Shaping a helical minibinder against a Blastopirellula protein

The target is a carboxypeptidase regulatory-like domain-containing protein from Blastopirellula, possibly just one domain of it. The site is a surface of beta strands bordered by loops, with a mix of nonpolar, polar and charged side chains.

Target sequence: MLRMTMWSAIALAAIAAIGCGGRTEKIVPVSGTVFVDGEPMKAGVDGFITLAPPSGRPAIGKIDGSTGRFTLTTYEEGDGAVVGTHEVSVTVNAIGRGGNPASLIPEKYQDLSTSGLTAKVDGPTDSLKIELEGPLKTNVKSYDPRALGDDPGF

Starting binder, 75 residues in three helices and their loops: QKRLSRFLRRAARRMEKKKRELLAKNPENFHRDFFKFFQNLRREILREFRDPRDYGNFADGLFEIFRKFYLKMPP

All structures and binding effects here are computed rather than measured, and they may be mistaken. Each variant is made from the best design so far, the parent, and compared with it. Swaps always refer to the binder. The first parent has no reliably predicted position on the target.

After R47Q, the binder is predicted to bind about as before. The swap removes a positive charge from helix 2 but keeps a polar side chain. Neither version docks convincingly, so there are no contacts to compare, and the parent stays.

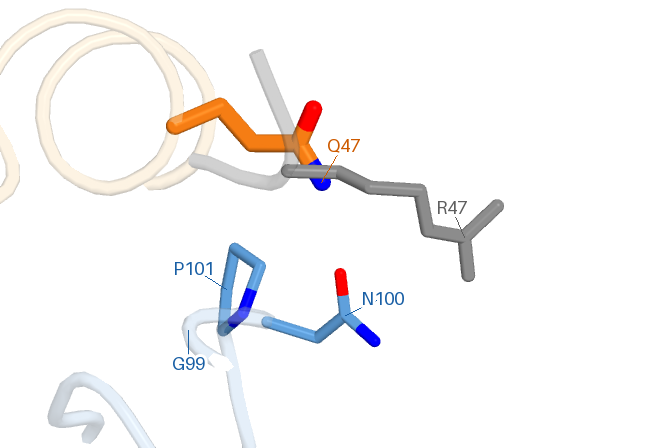
R47Q near target G99, N100 and P101, with the old side chain gray, the new one orange and target residues blue. These views use one predicted model apiece and draw its polar contacts as dashes; the text goes by what most predictions agree on, which may be fewer bonds.

When it comes to R43A, predicted binding stays roughly where it is. A long, charged side chain in helix 2 shrinks to a methyl group, and the binder's placement remains uncertain. A tie like this says little about what the arginine might do once docked. The swap is dropped.

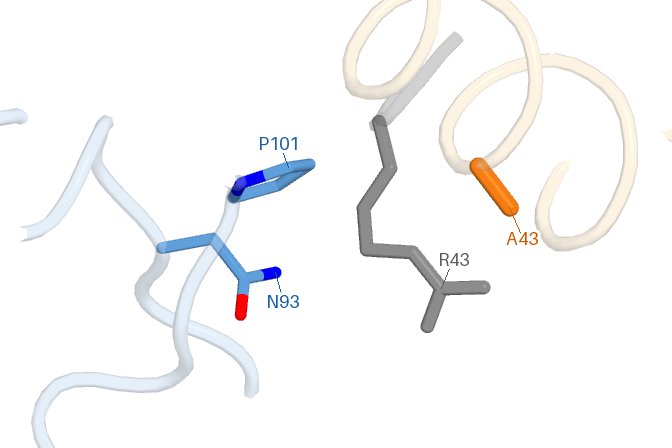
R43A near target N93 and P101.

Y55V likely leaves the binder on par with the parent. The model does now place it, with the small, nonpolar valine in helix 3 resting against target A94 and I95. That fit brings no clear advantage, so the tyrosine stays.

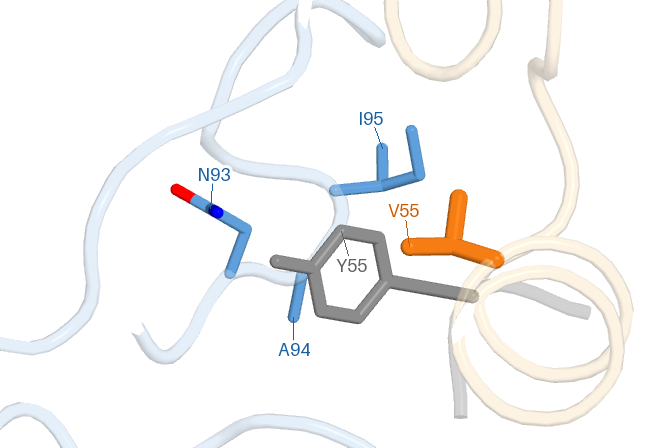
Y55V near target N93, A94 and I95, with the old binder laid onto the new pose.

The Y70W variant's predicted affinity is about unchanged. This variant also finds a position: the large ring in helix 3 lies against target P58 and I60, while its backbone hydrogen-bonds to target R57. Plausible contacts alone do not make a better design, and the parent is kept.

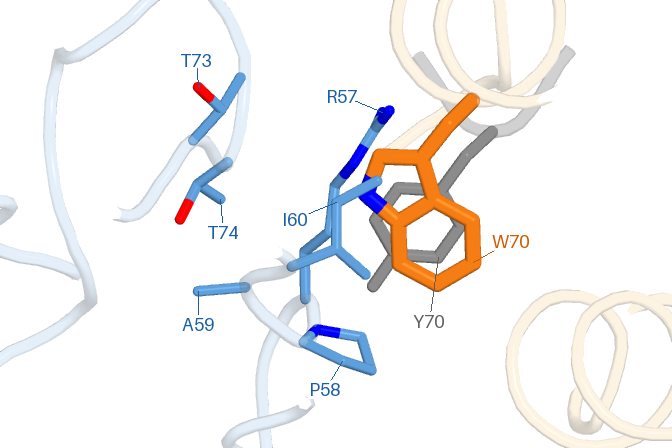
Y70W near target R57, P58 and I60.

With L46F, F66H, R67I and L71Y together, interaction with the target is predicted to be disfavored. These swaps add a ring to helix 2 and rearrange polar and nonpolar groups along helix 3. With no dependable placement before or after, contacts cannot explain the decline. None is kept.

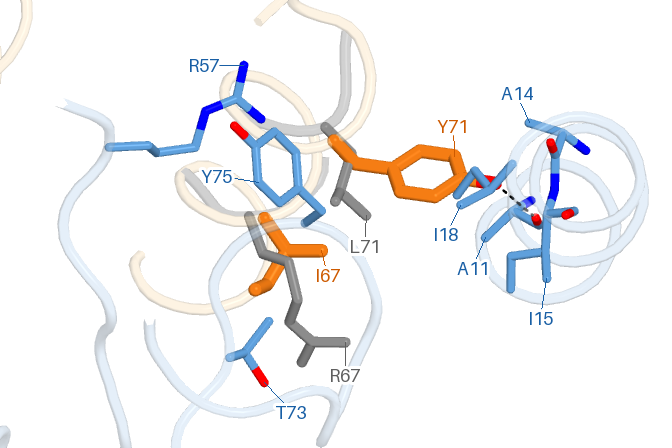
L71Y and R67I near target R57, T73 and Y75, with the old binder laid onto the new pose.

The predicted effect of R67K is strongly favorable. The binder now docks, with the helix 3 lysine lying against target I60 and T73 and forming a salt bridge, a pairing of opposite charges, with target E77. Arginine is positive too, so the gain may come from lysine's slimmer shape fitting this spot better. This variant becomes the parent.

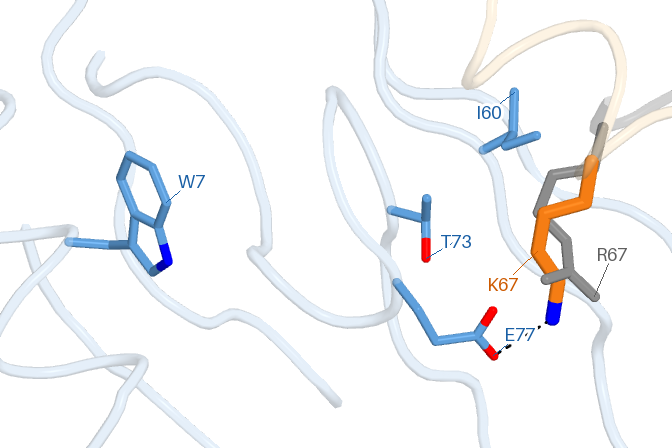
R67K near target I60, T73 and E77.

After A59L, the binder is expected to bind much more tightly. The alanine in helix 3 has no lasting contact with the target, and the leucine only grazes target V45, too little to explain the gain. Leucine might steady the binder's own helices, but that is conjecture. The swap is carried forward.

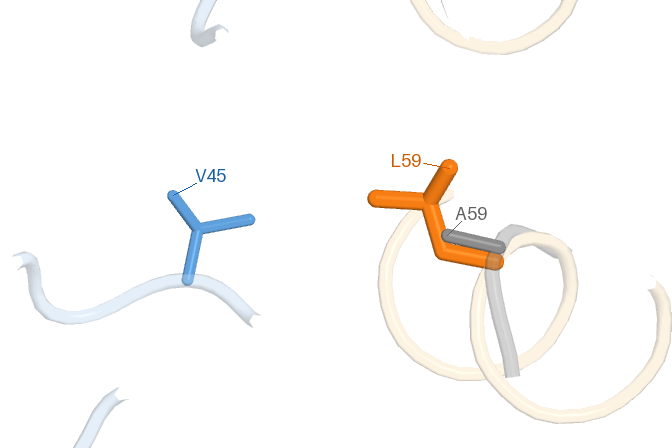
A59L near target V45.

As for Q39M, R42L, D60T and F63H, predicted binding gets much worse. In the parent, helix 2 uses Q39 to hydrogen-bond to target T91 and the Q110 backbone, and R42 to bond to the target D46 backbone. In helix 3, D60 pairs with target K62, despite lying near the like-charged target D46, and F63 covers target F48, G61 and K62. The variant removes polar partners, makes that ring smaller and more polar, and no longer docks reliably. No single swap can be blamed, and all are dropped.

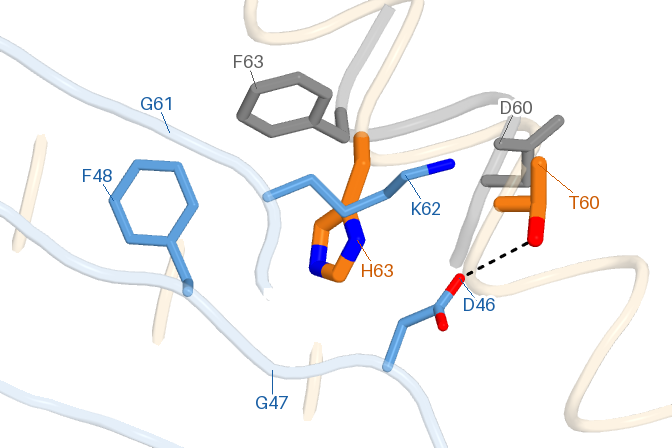
F63H and D60T near target D46, F48, G61 and K62.

Combining Y55V, F63S, K67N and Y70F likely makes binding far looser than the parent's. Y55 loses its contact with target V45, serine cannot cover target F48 as a ring does, and asparagine has no charge to pair with target E77. Phenylalanine lacks the hydroxyl through which Y70 presumably bonds to the target P58 backbone. Any of these could contribute to the loss of a defined position. The parent stands.

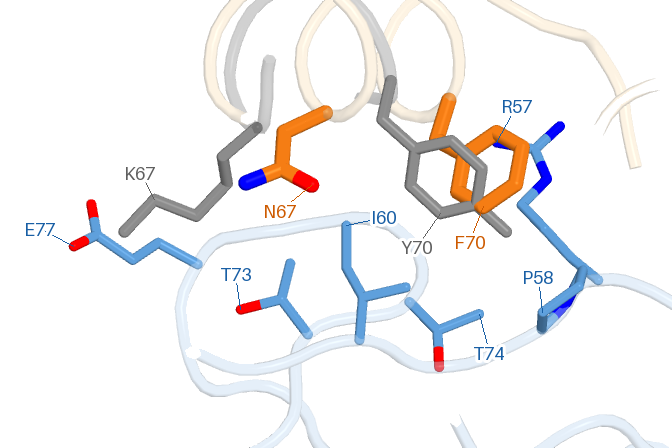
Y70F and K67N near target R57, P58, I60 and E77.

The predicted affinity of the R47K, E64I, F66M and Y70A variant falls sharply, and its placement becomes uncertain. In the parent, R47 rests on target P101, F66 on target F48 and I60, and Y70 on target R57 and I60. Removing E64 should ease repulsion from target E77, but losing the rings around target I60 may outweigh that. The set is discarded.

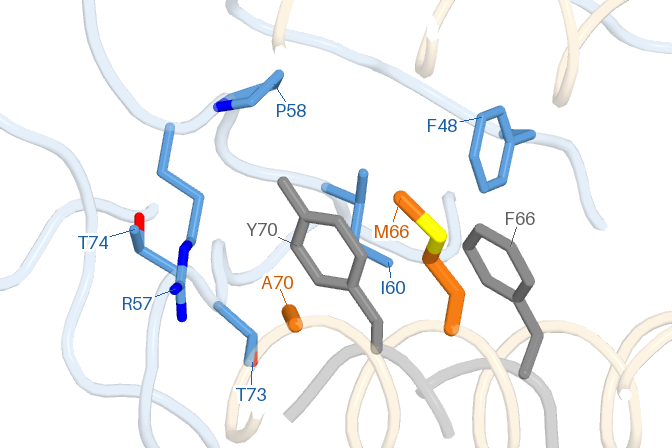
Y70A and F66M near target F48, R57, P58 and I60.

Under F63Y, the modelled interaction is strongly disfavored. Locally the swap looks attractive: the ring still covers target F48, G61 and K62, and gains a hydrogen bond to the K62 backbone. Over in helix 2, however, binder H31 gains contact with target R57 while F35 leaves target P58, K36 loses its salt bridge to target D111, and Q39 loses its bond to target T91. The hydroxyl may nudge the binder at the other helix's expense. The parent keeps phenylalanine.

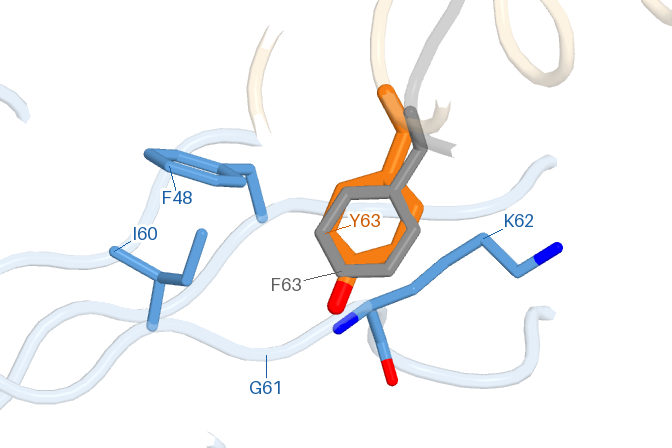
F63Y near target F48, I60, G61 and K62.

Taken together, F35V, Y55V, G56P and F63Y are predicted to favor binding. F35 lies against target T50, P58 and I60, whereas the smaller valine meets target F48 and T50. Position 55 moves from target V45 to I95, and position 56 makes no lasting contact as either glycine or proline. Y63 keeps the ring's packing, without the bond to the target K62 backbone. Binder H31 trades target P58 for a hydrogen bond to R57, and binder R32 gains one to the target P53 backbone, although Q39 loses its bonds to target T91 and Q110.

Because F63Y alone is harmful in the model, its companions appear to compensate, perhaps by making room or stiffening helix 3. Which one matters is unresolved. All four swaps enter the new parent.

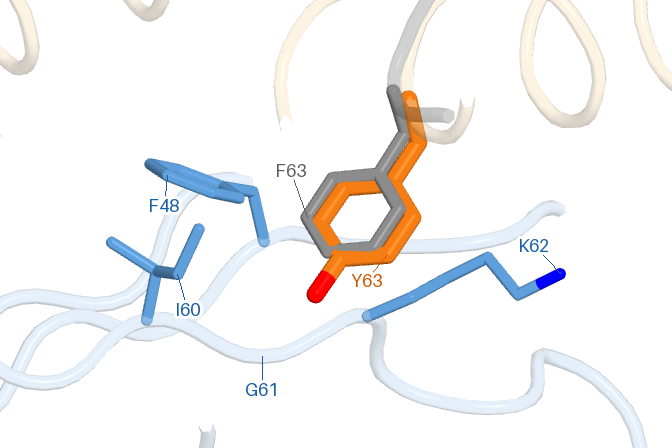
F63Y, within the combined variant, near target F48, I60, G61 and K62.

After Q39N, R42K, L46I and F66L, the binder is predicted to bind much more loosely. Each swap looks conservative, yet the shorter N39 gives up target F48, S89 and T91 for a bond to the target Q110 backbone. K42 holds only target T91, losing D46, G47 and F48. I46 keeps target P101 but leaves N93 and A94, while L66 still meets target F48 and I60. Binder K36 also loses its salt bridge. Together these suggest that helix 2 sits less snugly, and the parent stays.

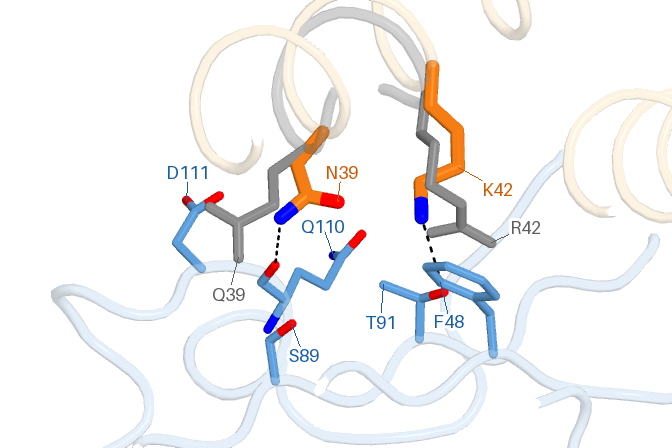
Q39N and R42K near target F48, S89, T91 and Q110, with the old binder laid onto the new pose.

With R32Q, predicted binding holds about steady. The glutamine in helix 2 still touches target P58 but loses the arginine's salt bridge to target E87 and its bond to the target P53 backbone. Those links seem to add little, perhaps because water competes for them. Without a gain, R32 stays.

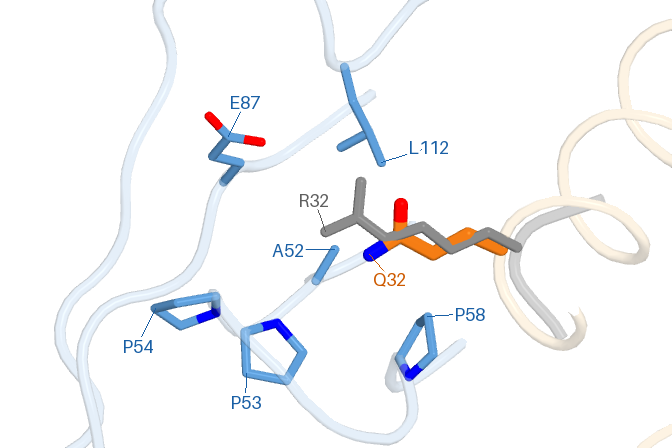
R32Q near target P53, P58 and E87.

R42V likely binds on a level with the parent. The arginine hydrogen-bonds to target T91 and the D46 backbone and lies over target G47 and F48, whereas valine merely brushes F48. Binder V35 and Q39 also leave target F48, but binder L59 moves onto it, and R32 meets target L112. Such repacking may offset the losses. R42 is kept, though it appears replaceable.

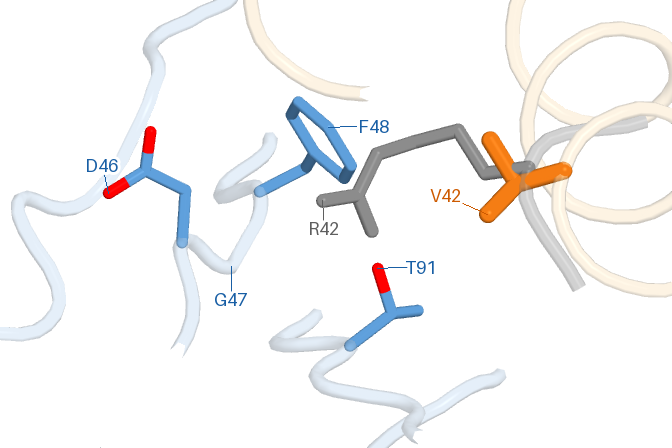
R42V near target D46, G47, F48 and T91.

For F38M, R43T, L46I and P75A, predicted affinity decreases. In helix 2, M38 still meets target F48, T43 exchanges the arginine's bond to target Q110 for one to N93, and I46 adds contact with target I95. In the tail, A75 settles against target Y75, which the proline only skims. Meanwhile binder V35 leaves target F48 and Q39 stops packing against target T91. Looser packing on the strands may outweigh the additions, and the set is dropped.

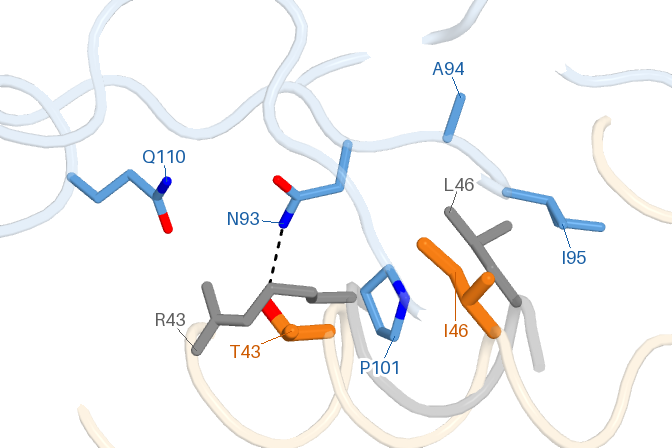
L46I and R43T near target N93, I95, P101 and Q110.

Under H31E, Q39M, R42F and Y63Q, the interaction is expected to be heavily disfavored, and no reliable placement remains. Glutamate might seem a natural partner for target R57, which H31 bonds to. But methionine cannot replace Q39's bond to target S89, phenylalanine cannot make R42's polar links, and glutamine removes the ring over target F48. The individual effects are inseparable, and the parent is retained.

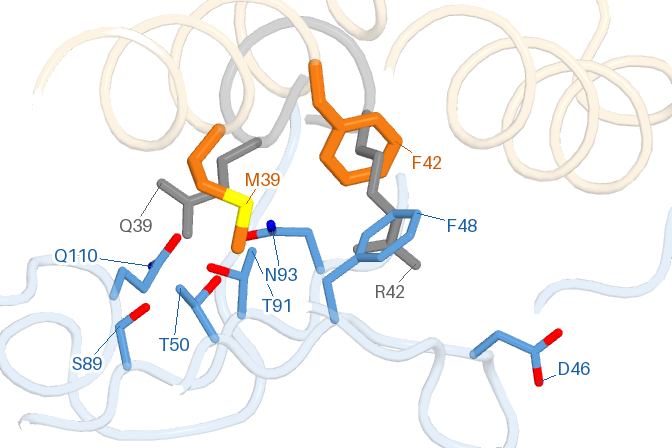
Q39M and R42F near target D46, F48, S89 and T91.

K18E is predicted to be roughly neutral for binding. The position lies in helix 1, and neither side chain has a persistent contact with the target, which probably explains why reversing the charge matters so little. The lysine stays.

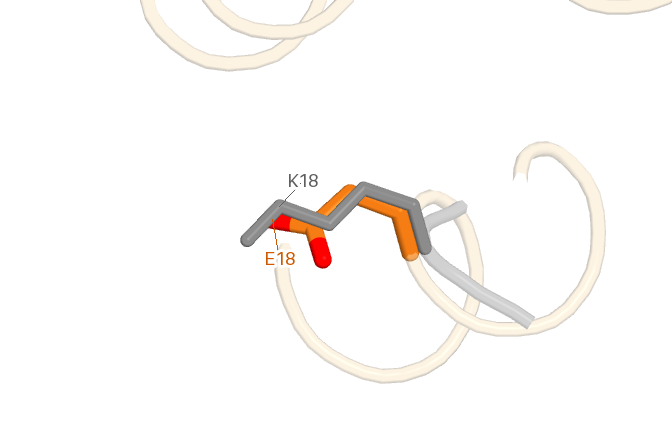
K18E, with no target residue close enough to be drawn.

After R43M, L59I, F66Y and P74Q, the binder is predicted to bind far more loosely. M43 still lies against target N93 and P101 but cannot bond to Q110. I59 loses the leucine's faint contact with target V45 and D46, Y66 keeps target I60 but leaves F48, and Q74 loses the tail's backbone bond from that position to target R57. The binder shifts, pulling V35 and Q39 off target F48 and breaking H31's bond to target R57. These combined losses plausibly explain the drop, and the swaps are discarded.

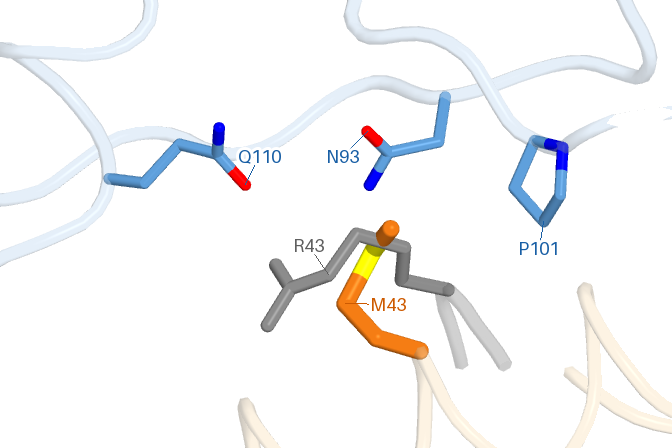
R43M near target N93, P101 and Q110.

The best design overall carries R67K, A59L, F35V, Y55V, G56P and F63Y. It is predicted to bind far better than the starting binder, through a confidently modelled interface.

Final sequence: QKRLSRFLRRAARRMEKKKRELLAKNPENFHRDFVKFFQNLRREILREFRDPRDVPNFLDGLYEIFKKFYLKMPP

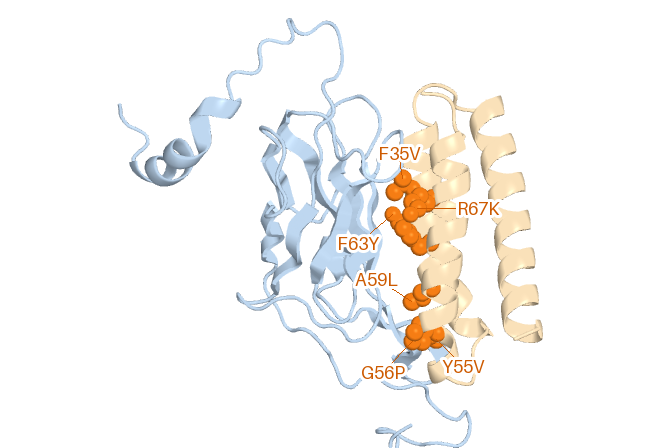
The final complex, with the target pale blue, the binder pale orange and side chains that differ from the start as orange spheres.

The predictions favor a binder that lays helices 2 and 3 across the target's strands, covering F48 and I60. Binder V35, F38, Y63, F66 and Y70 supply much of that cover, with a small nonpolar side chain at 35 and rings at the others. Toward the edge, nonpolar L46 and V55 meet target A94, I95 and P101. The clearest single-swap evidence favors lysine at binder position 67, opposite target E77, and leucine at 59, whose benefit the contacts leave unexplained.

Around this core, the favored design offers polar partners: Q39 for target S89, K36 for D111, R43 for Q110, D60 for K62, and H31 for R57, which also bonds to the backbone of binder Y70, M73 and P74. These roles rest on modelled contacts and grouped swaps, so they are less certain. Binder positions 18, 32 and 42 each tolerate the single swap tried there.

The predictions argue against stripping rings from helix 3, or reworking Q39 and F66 along with their neighbors, even conservatively. They also discourage tyrosine at 63 without its accompanying swaps, since a new local hydrogen bond can come with greater losses across the interface.